# Nanobody variants against ClpS

The target is the ATP-dependent Clp protease adapter protein ClpS from Vibrio atlanticus.

Target sequence: MSRNFEWASPGSDLLEKERTKVKPPAMYNVVLHNDDYTPMDFVIEILERFFSLDIEKATEVMLKVHYEGKAICGTYSAEIAETKVAQVTMYSKENEHPLLCTMEQV

Starting nanobody, numbered sequentially: QVQLQESGGGLVQPGGSLRLSCAASGFTVSSYLMSWVRQAPGEGREWVSSIDPRDGTTYYADSVKGRFTIARDNVKNTLYLLMDSLKSDDTAVYYCARFDLSTSRASWGQGTQVTVSS

The predicted pose of the binder on its target:
């Protein structure tokens, strides 16, 4: 820091320190993971209920979860992604399924 | 005994076409969700296409939409993948799979190699 500036540094140096460039909000993928126990009809239900996918898209995502091991269900801000993960996790536990739902930054 | 045997793979130039077949025994193809899945060298599995057992609705990965067609012949108990406009990125081993929605179990064939190269 310097002192010199000030303004300067407000523009420059300071400058740099106090001058943080605005960044776009971080976005997160919500991801479902395959397991050997969760019925695929339940995966489709999760996708329709919590991610607002129609039956055709939910089926495509379920097939990717099964055959590829995981799939992105949607992309959201951190707060919304956290809510989706929590909702899916709680609903899966209530139905006694080990379905793993996570989030990862884009 | 559930068995799936793929055939029809081979070497083809970009822009070419192939028809893959999957002869099934021990079950009726129209009673299960049937799928094609591929795996390129050094990569994970990629779901390609499926056909719904009840209404025959077809599903395709975005990477193949408009170029590939899944079909079944219930008399021959055989699943097909018609591949047109092939690209080098389509090079992979292609597997036929039977998926049981109620048990979440899949049965797999041994695969057929498709190589797209100039």
């Amino acid at each position: 820091m310097s002192r010199n500036f000030e303004w300067a540094s407000p523009g420059s140096d300071l400058l740099e320190k106090e001058r943080t460039k605005v960044k776009p909000p971080a976005m997160y993928n919500v991801v479902l993971h395959n397991d050997d126990y969760t019925p695929m009809d339940f995966v489709i239900e999760i996708l329709e209920r919590f991610f607002s996918l129609d039956i055709e898209k939910a089926t495509e995502v379920m097939l990717k979860v099964h055959y590829e091991g995981k799939a992105i269900c949607g992309t959201y801000s951190a707060e919304i992604a956290e809510t989706k993960v929590a909702q899916v996790t709680m609903y899966s536990k209530e139905n006694e399924h080990p379905l793993l739902c996570t989030m990862e930054q884009v | 005994q559930v068995q799936l045997q793929e055939s029809g793979g081979g070497l083809v130039q970009p822009g070419g076409s192939l028809r893959l077949s999957c002869a099934a025994s021990g079950f009726t193809v129209s009673s299960y969700l049937m799928s094609w899945v591929r795996q390129a060298p050094g990569e994970g599995r990629e779901w390609v296409s499926s056909i719904d057992p009840r209404d025959g609705t077809t599903y395709y990965a975005d990477s193949v939409k408009g170029r590939f067609t899944i079909a079944r012949d219930n008399v021959k108990n055989t699943l097909y993948l018609l591949m047109d406009s092939l690209k080098s990125d389509d090079t992979a081993v292609y597997y036929c799979a039977r998926f049981d929605l109620s048990t979440s179990r899949a049965s797999w064939g041994q695969g057929t190699q498709v190589t797209v190269s100039s």

Every structure and binding outcome here is a computed prediction, not a measurement.

## 1. Y59Q

Does Y59Q strengthen the binder's hold on ClpS?

No, predicted binding gets weaker, so the parent sequence stays. In CDR2, Y59 lies against target E56, T59 and E60. Glutamine keeps only a hydrogen bond to the E56 backbone, and binder S35 loses its hydrogen bond to target Y67.

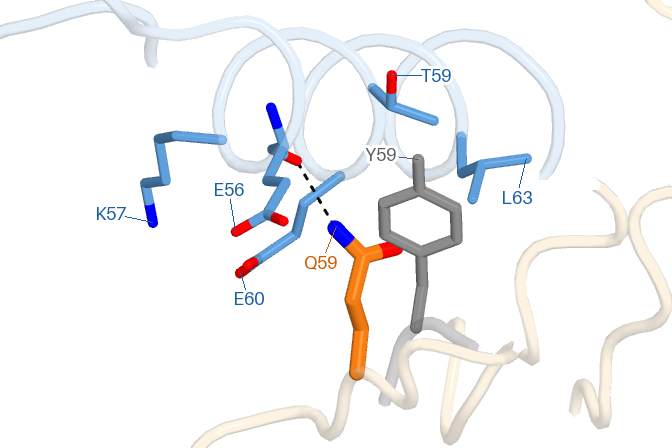
Y59Q near target E56, T59 and E60, with the old side chain gray, the new one orange and target residues blue. Here and below, any dashes link polar atoms that lie close in one sampled model; the text counts only contacts that most of the models share.

## 2. A97Y

Is binding preserved in the A97Y mutant?

No, it is predicted to fall. This CDR3 position still meets target Y67, but binder W108 loses Y67 and binder L33 loses target L63. The added ring probably crowds a space that suits alanine.

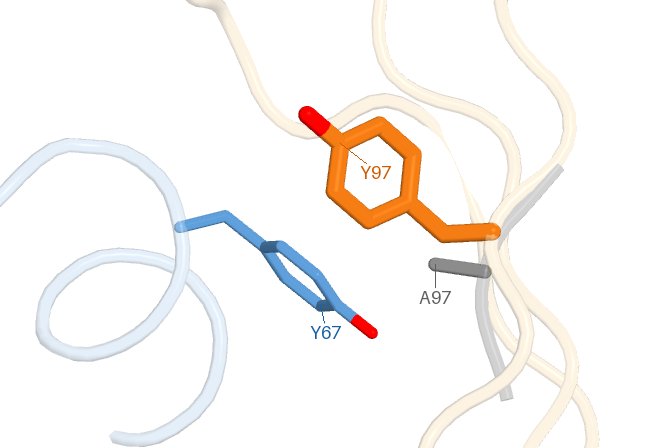
A97Y beside target Y67.

## 3. L33V

How does L33V affect recognition of ClpS?

Predicted recognition suffers. In CDR1, L33 rests against target L63, which the shorter valine only grazes. Leucine's hydrophobic reach seems useful in this pose.

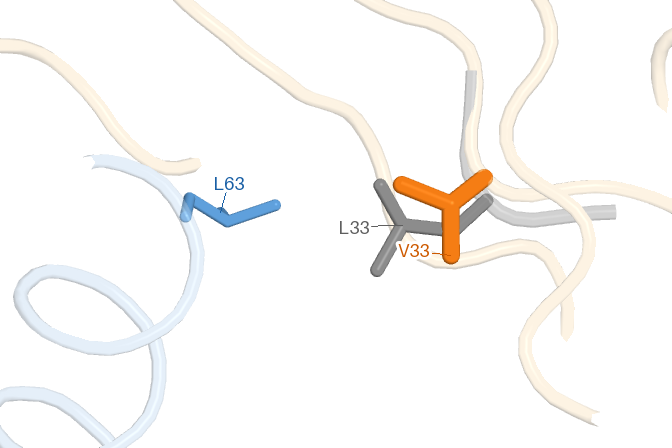
L33V beside target L63.

## 4. S50N, Y59N, F99R

Is the S50N, Y59N, F99R mutant stronger or weaker than the parent sequence?

Far weaker, by prediction. Binder S50 originally touches target L63, Y59 covers target E56, T59 and E60, and F99 meets target M40 and H66. The mutant cannot be placed reliably, so contacts cannot explain the loss.

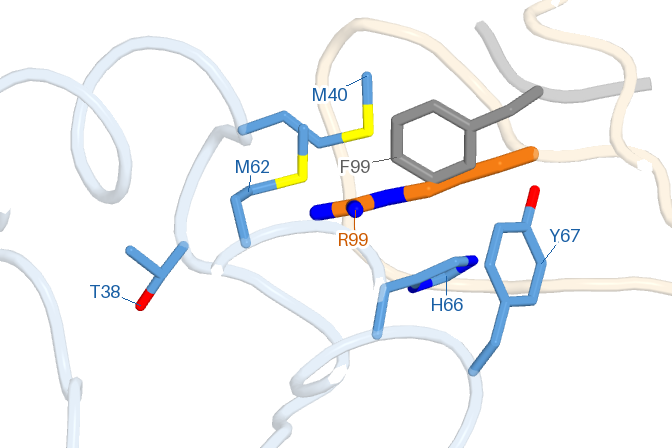
F99R with target M40, M62 and H66.

## 5. L101I

Should I expect L101I to leave binding intact or change it?

Expect it to stay intact. Isoleucine gives up this CDR3 leucine's contact with target M40, and binder Y59 loses target E60, so both contacts appear dispensable. The parent sequence keeps leucine.

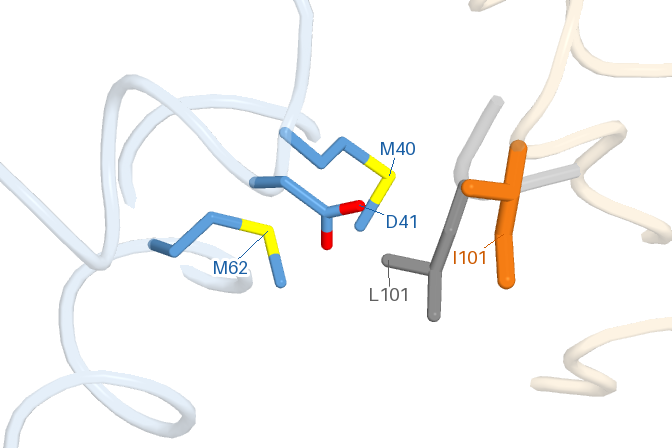
L101I with target M40, D41 and M62.

## 6. Y59T

Does Y59T strengthen binding?

Yes, predicted binding strengthens, and the swap is carried forward. Of tyrosine's partners, threonine retains only target E56, and the pose shifts. Framework R45 reaches target Y67, while framework W47 gains target T59 and a backbone hydrogen bond with Y67. Binder L33 and S35 lose target L63 and Y67, respectively. The benefit may come from this repositioning.

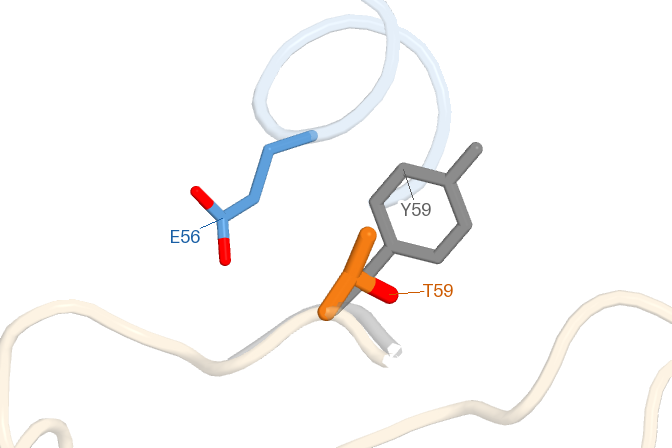
Y59T near target E56, with the old binder overlaid on the new pose.

## 7. S104P

Is binding preserved with S104P?

No, modelled binding is greatly reduced. In CDR3, S104 hydrogen-bonds to the backbone of target D36. Proline touches target D36 and Y37 but cannot donate a hydrogen bond. Despite gains elsewhere, binder W47 and Y60 lose backbone hydrogen bonds with target Y67 and E56. Proline's rigidity may fit poorly in this particular parent sequence.

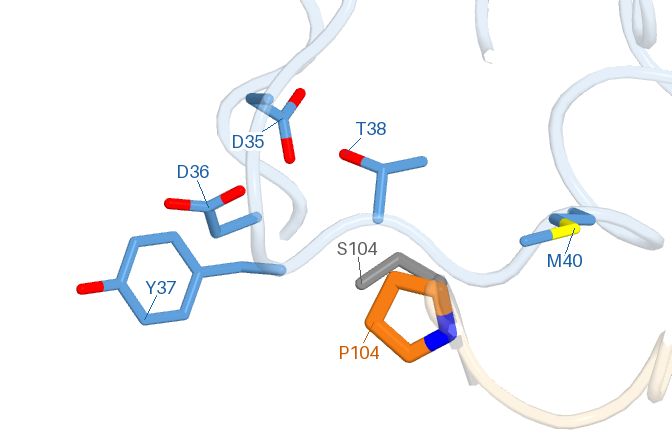
S104P beside target D36 and Y37.

## 8. A106S

What does A106S do to recognition?

Predicted recognition improves, and this mutant becomes the parent sequence. In CDR3, alanine simply touches target H66, whereas serine also hydrogen-bonds to it and reaches target Y67. The pose shifts, restoring binder L33 against target L63, though the backbone bonds from binder W47 and Y60 to target Y67 and E56 go. A small hydroxyl seems well matched to the polar histidine ring.

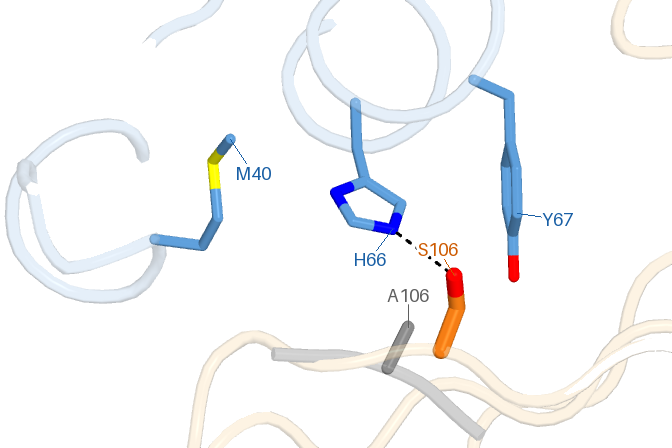
A106S beside target H66 and Y67.

## 9. T59Y, F99L, S104P

Do T59Y, F99L and S104P together make a stronger or weaker binder?

A stronger one, by prediction, and all are kept. The restored Y59 extends from target E56 to target T59. Binder L99 retains target M40, M62 and H66 but releases L63. Binder P104 trades serine's hydrogen bond to the target M40 backbone for contact with the D36, Y37 and T38 loop.

Proline alone is harmful in mutant 7, so its effect apparently depends on the surrounding sequence or pose. No single swap can take the credit.

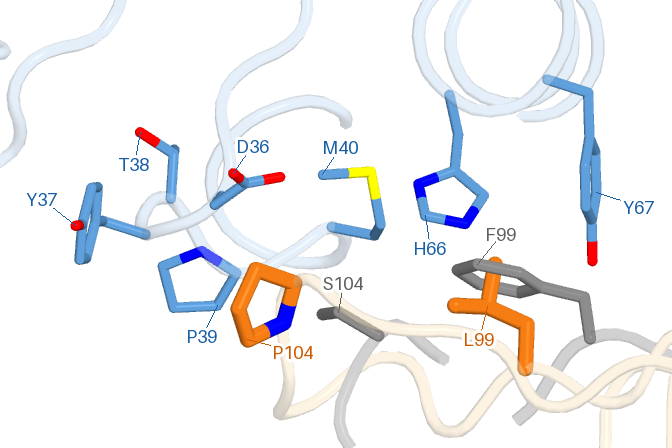
F99L and S104P with target D36, Y37, T38, M40 and H66.

## 10. A97S, S102Y, P104N

Do A97S, S102Y and P104N tighten the binder's hold?

No, predicted binding weakens. Binder S97 adds a hydrogen bond to target Y67, while Y102 loses serine's faint contact with target P39 and D41. Binder N104 replaces proline's loop packing with hydrogen bonds to target H66 and the D35 and T38 backbone. Meanwhile, binder L99 loses target M40 and M62, hydrophobic contacts that the new bonds may not repay.

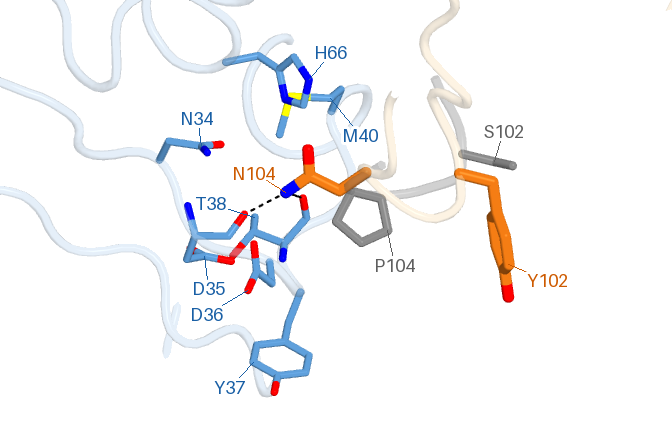
P104N and S102Y with target D35, T38, M40 and H66.

## 11. R98K

Is binding preserved in the R98K mutant?

Yes, it is essentially preserved in the model. Both positively charged side chains only brush target Y67, and the parent sequence keeps arginine.

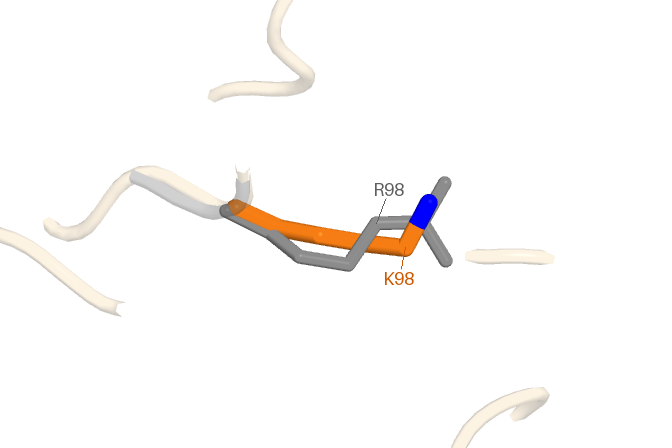
R98K, with no target residue near enough to draw.

## 12. S35M, L101M, T103D

How do S35M, L101M and T103D affect recognition?

Predicted recognition suffers badly. In the parent sequence, S35 touches target Y67, L101 pairs backbone to backbone with target M40 and D41, and T103 does so with M40. The mutant has no dependable pose. Crowding at binder position 35 or repulsion between binder D103 and nearby target acids is plausible but untested.

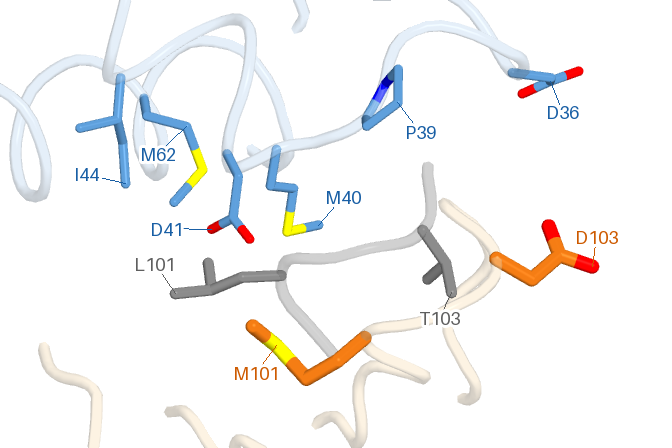
L101M and T103D with target D36, M40, D41 and I44.

## 13. S50D, L99V, R105V

Which describes the S50D, L99V, R105V mutant: stronger or weaker?

Weaker, as modelled. Binder D50 still meets target L63, and position 105 remains peripheral. Binder V99 keeps target M40 but loses M62 and H66. Valine may be too short, or aspartate's charge unwelcome beside a leucine, but these swaps are not separated.

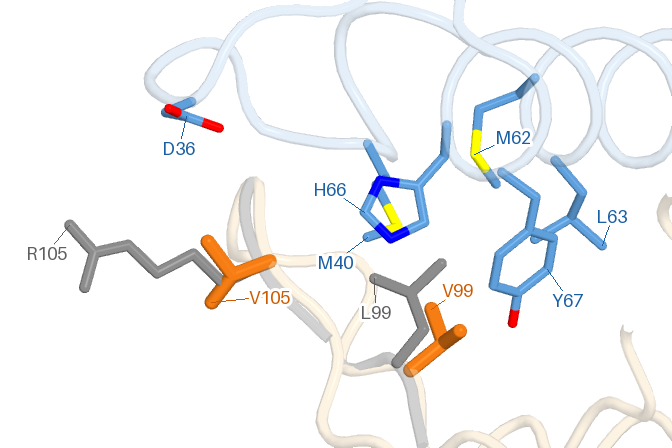
L99V and R105V with target M40, M62 and H66.

## 14. S106H

Should S106H leave binding intact or change it?

Expect a change, much for the worse. Histidine still hydrogen-bonds to target H66 but loses Y67. Binder T103 also loses its backbone bond with target M40, and binder P104 leaves target T38. The bulkier ring probably displaces neighbouring parts of CDR3.

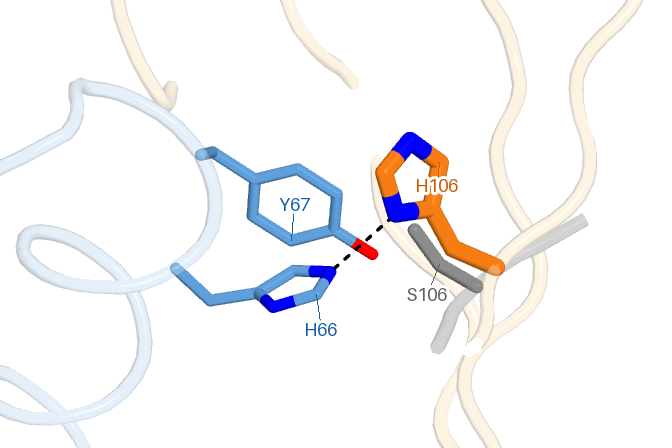
S106H beside target H66 and Y67.

## 15. S35R, L101I, P104F

Do S35R, L101I and P104F strengthen binding?

No, predicted binding gets far weaker. The parent sequence sets S35 against target Y67, L101 along target M40, D41 and I44, and P104 on the target's D36 to T38 loop. The mutant's placement is too uncertain to read contacts. L101I is neutral in an earlier background, which tentatively points to the bulky replacements at 35 and 104.

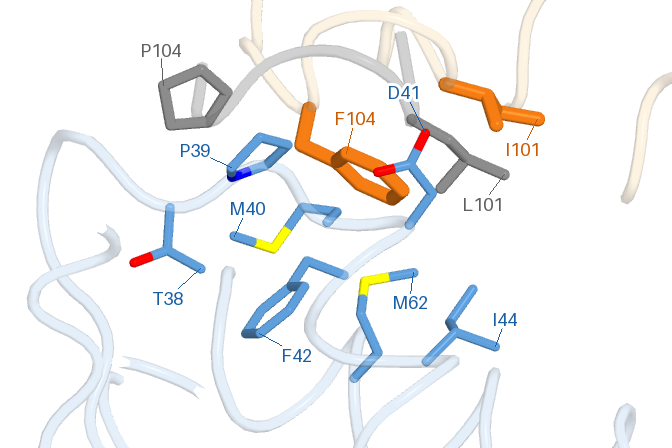
P104F and L101I overlaid on the earlier design's pose, near target T38, M40, D41 and I44.

## 16. R98F, P104W, R105N

Is binding preserved with R98F, P104W and R105N?

No, computed binding is reduced. Binder F98 only skims target Y67, as arginine does, and N105 loses already faint contacts. Binder W104 meets target T38, P39 and M40, abandoning D36 and Y37. Binder L99 loses target M62, and L101 loses its backbone bonds to the target, suggesting a poorer CDR3 fit despite a new salt bridge from binder K65 to target E60.

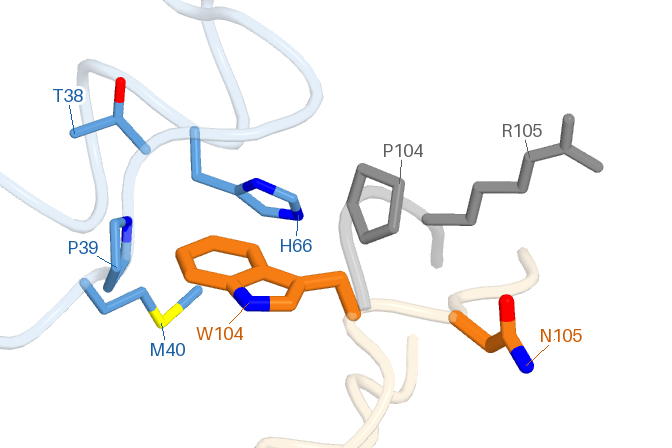
P104W and R105N near target T38, P39 and M40, with the old binder overlaid on the new pose.

## 17. Y59H

What effect does Y59H have on recognition?

Predicted recognition looks essentially the same, so tyrosine stays. Histidine retains target E56 and T59 and adds a hydrogen bond to E60, while binder D62 no longer sits near that like charge. The contacts do not explain why this brings no gain.

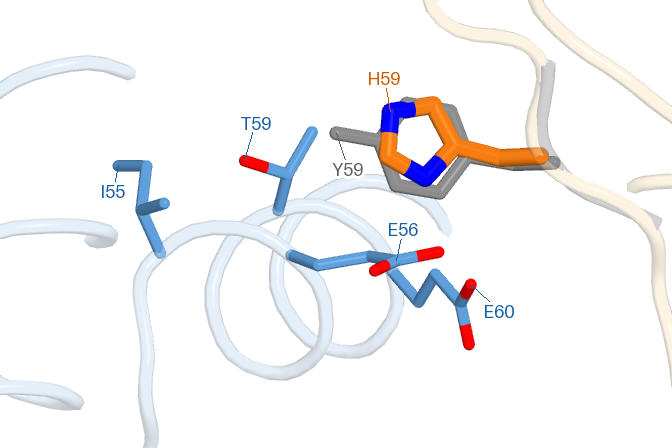
Y59H beside target E56, T59 and E60.

## 18. L101S

Should I expect L101S to change binding or leave it intact?

Expect it to remain intact, and the parent sequence stays. Serine loses leucine's contact with target I44 and the backbone bonds to target M40 and D41. New links may compensate, including a salt bridge from binder K65 to target E60 and a hydrogen bond from binder S106 to target Y67.

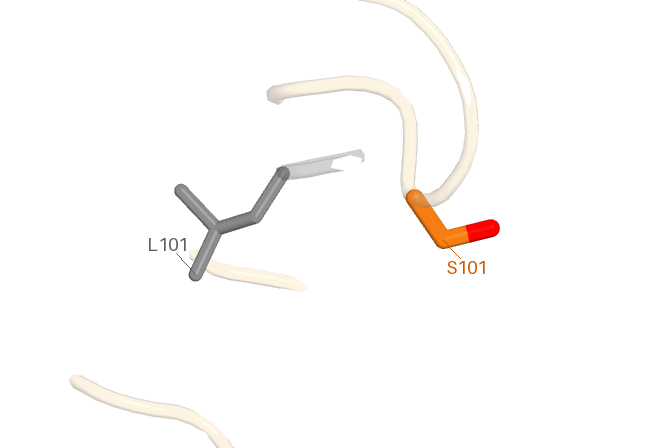
L101S, with the old binder overlaid on the new pose and no target residue near enough to draw.

## What does ClpS want from a binder?

The best design overall is mutant 9, predicted to bind far better than the start. It differs by F99L, S104P and A106S, with position 59 back at tyrosine.

Final sequence: QVQLQESGGGLVQPGGSLRLSCAASGFTVSSYLMSWVRQAPGEGREWVSSIDPRDGTTYYADSVKGRFTIARDNVKNTLYLLMDSLKSDDTAVYYCARLDLSTPRSSWGQGTQVTVSS

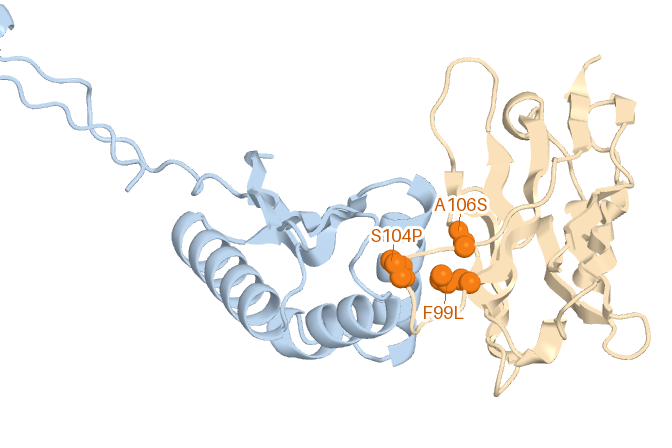
The final complex, with ClpS pale blue, the binder pale orange and side chains that differ from the start as orange spheres.

The predictions favor a close fit around target L63, H66 and Y67. Binder L33, S50 and W47 cover L63, while V37, W47, W108 and the small S35 and A97 surround Y67. At binder position 106, they favor a small hydrogen-bonding serine facing H66. In that setting, they favor a hydrophobic leucine at 99 reaching target M40 and M62, together with proline at 104 against the target's D36 to T38 loop.

Binder positions 98 and 101 tolerate the single swaps tried. Position 59 accepts tyrosine, histidine or threonine depending on background, but fares worse with glutamine.

The predictions argue against rings at binder positions 97 and 106, a shorter side chain at 33, and proline at 104 without its accompanying swaps. Less certainly, because the swaps come in groups, they disfavor bulk at 35, large aromatics at 104, and short or charged residues at 99. Extra hydrogen bonds do not assure better predicted binding, especially when hydrophobic contact is lost.